A lysine juts from a helix on 12738_t:CDS:1, a protein from Ambispora, amid charged neighbours and a small patch of alanine. This is the site addressed by our binder, a nanobody. All structures and binding outcomes here come from computation, not measurement.

The target sequence is: MSDKTYNVLYKPDTPSSVIDKHEADFKAQGAKVVRNKLYKGLMVTMPEANFTVFSAQKDPHIDTIEADGEVKTQ

The starting nanobody is: QVQLQESGGGLVQAGGSLRLSCAVSGITISDYIMYWYRQAPGKQRELVAIIIRDGSPFYADSAKGRFTISRDNTKNTVYLQMDNLKPEDTAVYYCNAEDDDDSYWGQGTQVTVSS

Predicted structure:
Amino acid sequence: MSDKTYNVLYKPDTPSSVIDKHEADFKAQGAKVVRNKLYKGLMVTMPEANFTVFSAQKDPHIDTIEADGEVKTQ
Amino acid sequence: QVQLQESGGGLVQAGGSLRLSCAVSGITISDYIMYWYRQAPGKQRELVAIIIRDGSPFYADSAKGRFTISRDNTKNTVYLQMDNLKPEDTAVYYCNAEDDDDSYWGQGTQVTVSS
Repeated sequence: MSDKTYNVLYKPDTPSSVIDKHEADFKAQGAKVVRNKLYKGLMVTMPEANFTVFSAQKDPHIDTIEADGEVKTQ
Repeated sequence: QVQLQESGGGLVQAGGSLRLSCAVSGITISDYIMYWYRQAPGKQRELVAIIIRDGSPFYADSAKGRFTISRDNTKNTVYLQMDNLKPEDTAVYYCNAEDDDDSYWGQGTQVTVSS
């Protein structure tokens, strides 16, 4: 019941092989993953505890991670 | 037209091995991320293995150490080597090809593991 959606945004020069690898690793853990077609990014839905392991690795190709449900307008 | 055709399933005793094949036509498999999924009766379909475009493999926990995904780009075919099979591996196995735009599925091959 703790699944959350994260938007993982990559630096513009990130090789597609890095993104492929992250996508496959998330999917192998059981996450729902959607690849962003406009920017280099992955939208990942998985348990918060599991995503924390990934985010703690601080992959240098990642620009920004945003959690779903953030209020951005107004 | 794109076709994915699984084969190699069957009945096997626990502890045995099978190799599944997914013969692909209409696309070049190295341009796609290739997947194996399985679905047992009354259960949701679950991921088994992935081979990404550069050939690197990834596995669900249930498959790690027992199953090996591979491909032969000259035959345009993806394989799943399944070793040390257990009754819990009984399912219909499907291959799937995805890129940014398209997703293609085979019709599946039955694997039955008896005790």

Numbering runs sequentially along each chain, with no antibody scheme. The lysine is target K27, which in the starting model touches the binder's Y35 (CDR1), L47 (framework) and E98 (CDR3). The binder's CDR2 covers target D20, K21, A24 and D25 on the same helix. Each mutant is compared with the template, meaning the best design so far.

The I52M+F58N variant is predicted to bind the target far worse. In the template's CDR2, I52 rests on target D20 and K21, and F58 covers K21, A24 and D25. The mutant has no reliable bound model. Trading a branched side chain for a flexible one, and a ring for a small amide, may loosen this cover, though we cannot apportion the blame.

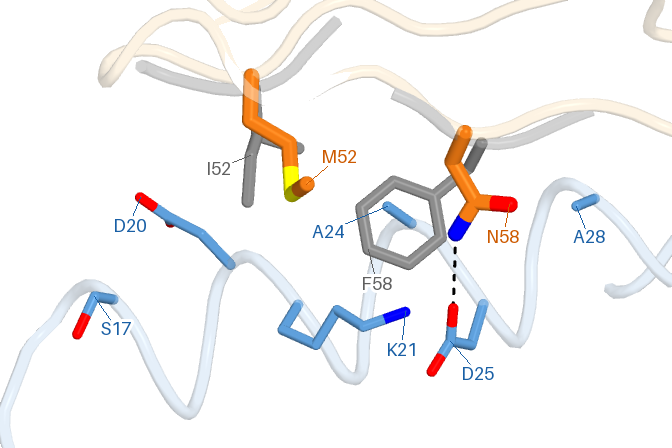
I52M+F58N near target D20, K21, A24 and D25, with old side chains gray, new ones orange and target residues blue. Dashes in these pictures mark polar contacts in a single prediction; the description keeps to bonds found in a majority of the models.

There is reason to expect that D100L makes binding much weaker. Binder D100, in CDR3, has a backbone hydrogen bond with target K37, and the mutant finds no convincing placement. Leucine keeps the backbone, so the trouble may be a changed loop shape or the loss of an acid near target R35 and K37.

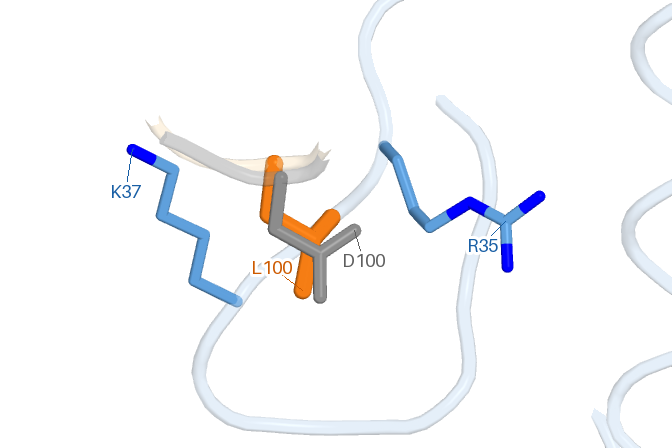
D100L laid onto the template's pose, beside target R35 and K37.

I52M+R53S renders the binder far less sticky toward the target, by prediction. Besides altering the packing on target D20 and K21, it removes CDR2's R53, which forms a salt bridge with D20 while lying near the like-charged target R35. No dependable complex emerges. Both mutants so far at position 52 contain methionine, but neither tests it alone.

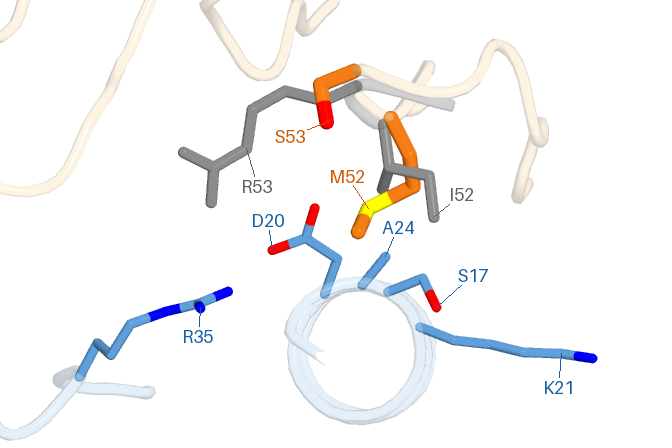
I52M+R53S laid onto the template's pose, near target D20, K21 and R35.

Here Y35N+F58L sharply lowers predicted binding. Binder Y35 packs against target K27 and hydrogen-bonds to it, while F58 spreads over K21, A24 and D25. Two rings give way to smaller side chains, and without a trustworthy pose we cannot see which loss matters.

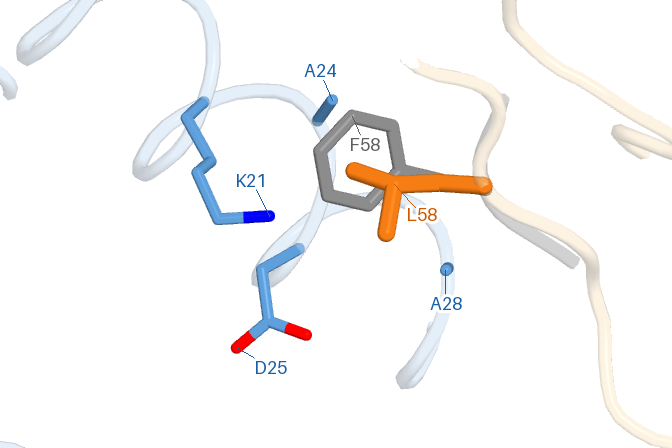
The F58L swap near target K21, A24, D25 and A28.

The takeaway for Y35H+R53Y is that predicted binding deteriorates. Histidine shortens the ring that meets target K27, and tyrosine cannot reproduce arginine's salt bridge with target D20. The placement is again uncertain, and either swap could be responsible.

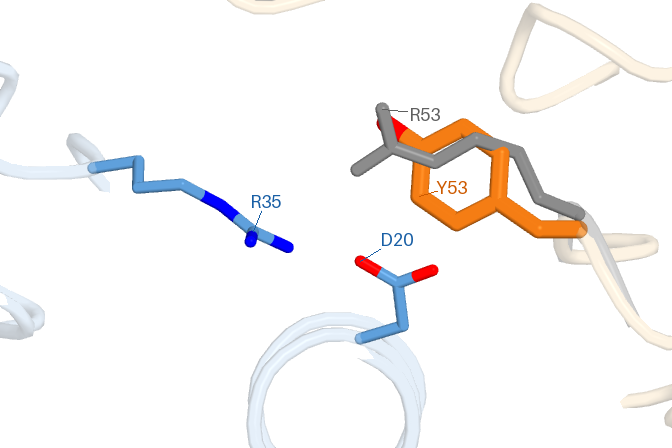
The R53Y swap laid onto the template's pose, near target D20 and R35.

The E98D variant is expected to bind far worse. Binder E98 forms a salt bridge with target K27, and the mutant yields no credible complex. Aspartate keeps the charge but is one carbon shorter, so in this template it may struggle to reach the lysine.

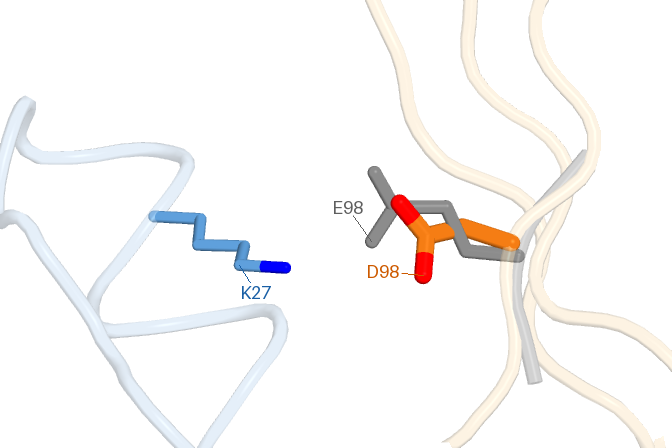
E98D laid onto the template's pose, beside target K27.

There is reason to expect that Y35N makes binding stronger. Surprisingly, the asparagine only grazes target K27, which the tyrosine held closely. Elsewhere, binder I33 now packs on target D20 and binder I50 on K27, while E98 approaches the like-charged E23 and D100 loses its bond to K37. Removing the ring may let its neighbours settle against the helix. This mutant becomes the template, and its result points to F58L as the harmful half of Y35N+F58L.

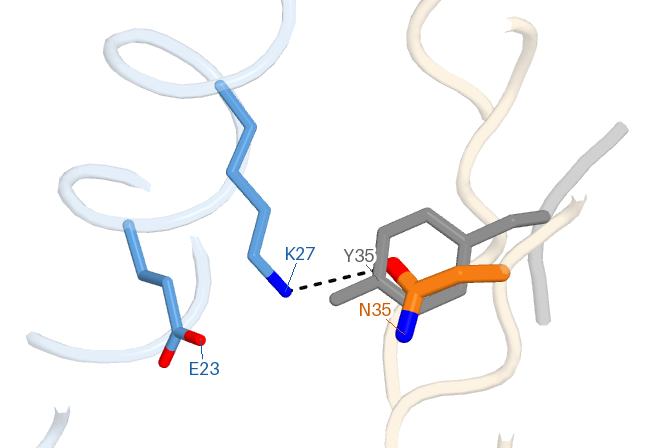
Y35N beside target E23 and K27.

I50L+D101S renders the binder stickier in the prediction. In CDR2, L50 touches target A24 and K27 just as isoleucine did. In CDR3, D101 has a backbone hydrogen bond with target K37 in the template, whereas serine hardly meets it. These contacts do not explain the gain, and neither swap can claim it alone. Both are carried forward.

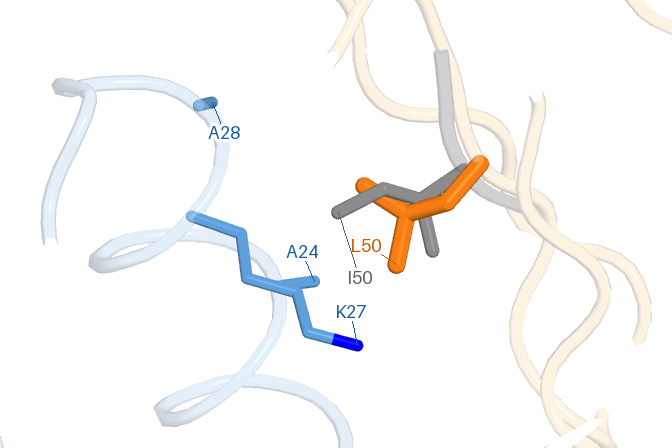
The I50L swap near target A24, K27 and A28.

Here I33T+N35Y greatly lowers predicted binding. In the current template's CDR1, I33 packs on target D20 and N35 hydrogen-bonds to K27. The mutant has no reliable pose. Restoring tyrosine undoes an earlier gain, and threonine offers less nonpolar surface than isoleucine, so both may contribute.

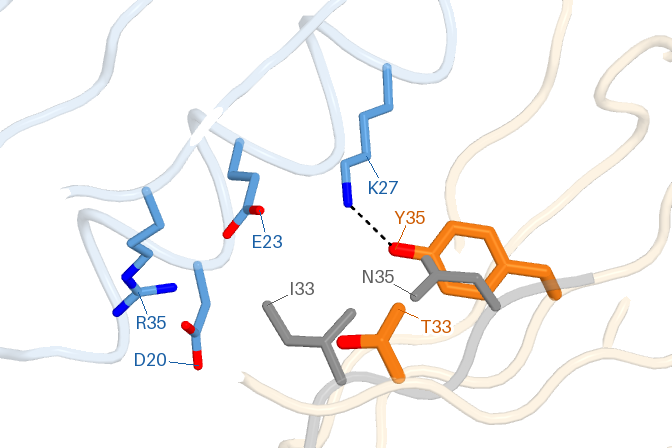
I33T+N35Y near target D20, E23, K27 and R35.

The takeaway for I52N is that predicted binding deteriorates badly. Binder I52 lies against target D20 and K21, and with asparagine the complex is no longer modelled convincingly. Even charged residues have carbon stems to pack against, and a branched hydrocarbon plausibly covers them better than a polar amide does.

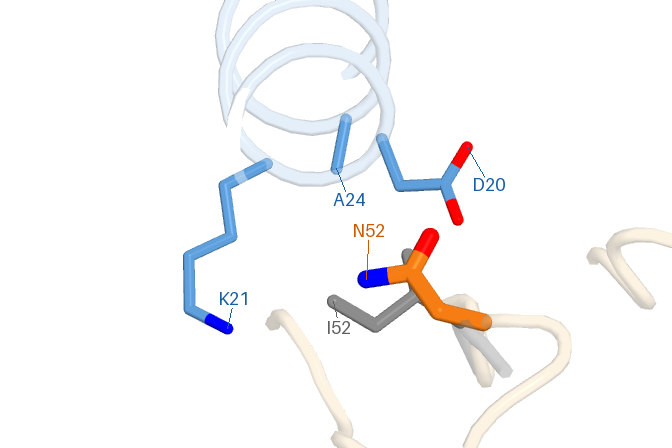
I52N near target D20, K21 and A24.

The I33F variant is predicted to bind better. Isoleucine touches target D20, while phenylalanine spans D20 and E23, about a helical turn apart. Binder D54 gains a salt bridge with K21, F58 packs on D25, and E98 is no longer close to E23. The costs are N35's hydrogen bond and L50's packing, both with K27. A broad nonpolar face seems to suit this stretch of helix, and F33 joins the template.

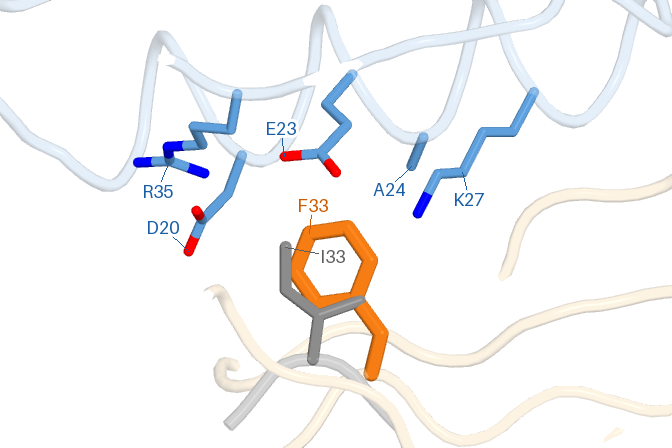
I33F near target D20, E23, A24 and K27.

There is reason to expect that I29V+F33M makes binding weaker. Binder position 29, in CDR1, has no lasting target contact with either residue. M33 packs on target E23 and A24 but leaves D20. The D54 bridge to K21 disappears and E98 nears E23 again, although D100 gains a bridge to target R35. Losing the ring is the likelier cause, but I29V could act through loop shape.

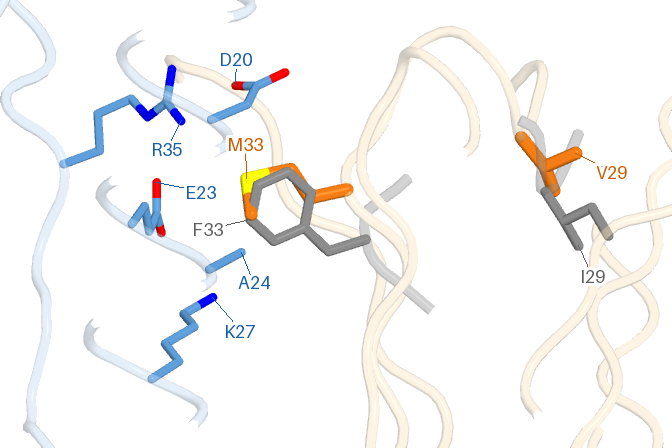
I29V+F33M, with target D20, E23, A24 and K27.

F33T renders the binder less sticky, by prediction. Threonine gives up the packing on target D20 and E23 and merely brushes K27. Binder N35 and L50 regain their contacts with K27, and D100 bridges to target R35, but these apparently do not repay the loss of the ring.

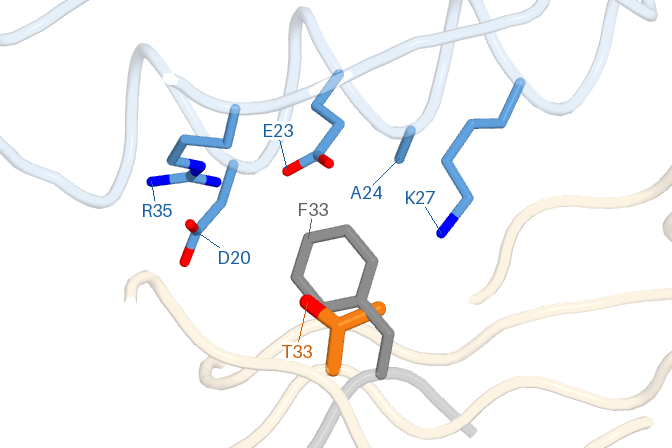
F33T near target D20, E23 and K27.

Here F33Y sharply lowers predicted binding. Tyrosine keeps the packing on target D20 and E23 and adds hydrogen bonds to D20, including its backbone, and to E23 and R35. Binder D100 also gains a backbone bond with K37. The contacts look richer and do not explain the drop. One possibility is that burying a hydroxyl among charged groups costs more in lost hydration than the new bonds return.

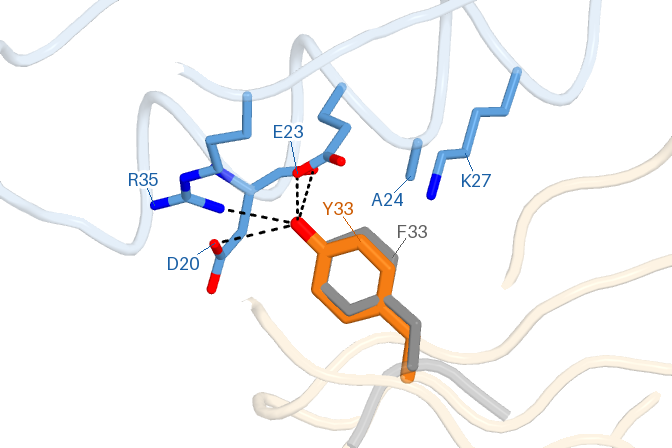
F33Y near target D20, E23 and R35.

The takeaway for F58Y+E98D is that predicted binding improves. Y58 keeps the packing on target A24 and D25 but releases K21. D98 retains the salt bridge with K27 despite lying near E23, and D100 gains a bridge to target R35. Recall that E98D alone did badly in the starting design. The intervening swaps may have brought K27 within reach, or F58Y may be compensating. Both swaps enter the template.

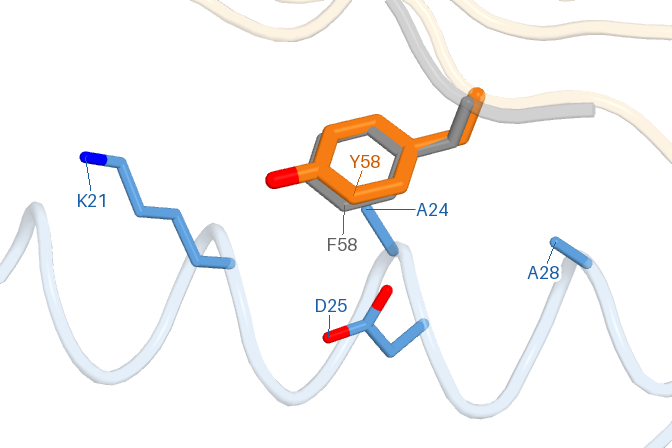
The F58Y swap near target K21, A24, D25 and A28.

The Y58L variant is expected to bind far worse. The template's ring lies across target A24 and D25, and with leucine no dependable pose remains. Together with the earlier leucine and asparagine mutants, this suggests that position 58 needs a flat aromatic surface, and that being hydrophobic is not enough.

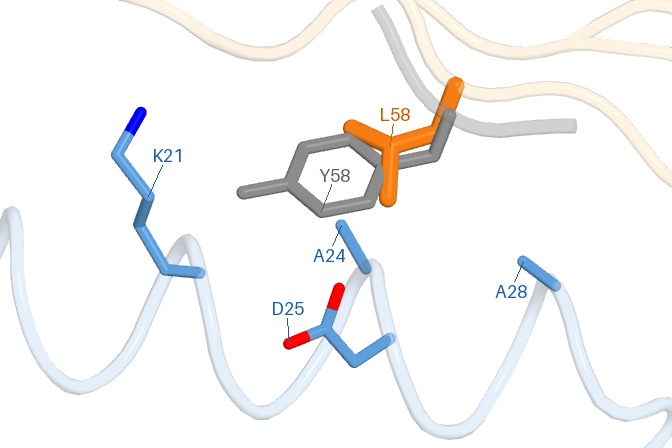
Y58L near target K21, A24, D25 and A28.

The best design overall carries I33F+Y35N+I50L+F58Y+E98D+D101S. It is predicted to bind far better than the starting nanobody, with a confidently modelled interface.

Its sequence is: QVQLQESGGGLVQAGGSLRLSCAVSGITISDYFMNWYRQAPGKQRELVALIIRDGSPYYADSAKGRFTISRDNTKNTVYLQMDNLKPEDTAVYYCNADDDSDSYWGQGTQVTVSS

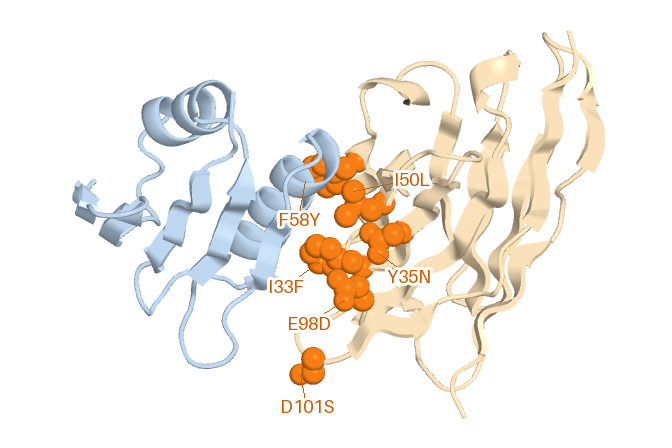
The whole final complex, with the target pale blue, the binder pale orange and side chains that differ from the start as orange spheres.

For this target, the predictions favor nonpolar and aromatic cover along the helix, bordered by complementary charges. Binder position 33 does best with phenylalanine, over target D20, E23 and A24. Position 52 favors isoleucine against D20 and K21, and position 58 an aromatic ring over A24 and D25. Binder L50 and L47 complete the cover on A24 and K27, while position 35 does better with asparagine than with tyrosine.

Around that cover, the favored design pairs binder R53 with target D20, D54 with K21, D98 with K27, and D100 with target R35, although which acid works at position 98 depends on the other swaps present. The predictions argue against tyrosine or threonine at binder position 33, asparagine at 52, and leucine at 58 or 100. They also warn against choosing a swap for its extra hydrogen bonds alone, since on this helix a well-fitting nonpolar side chain appears to matter more.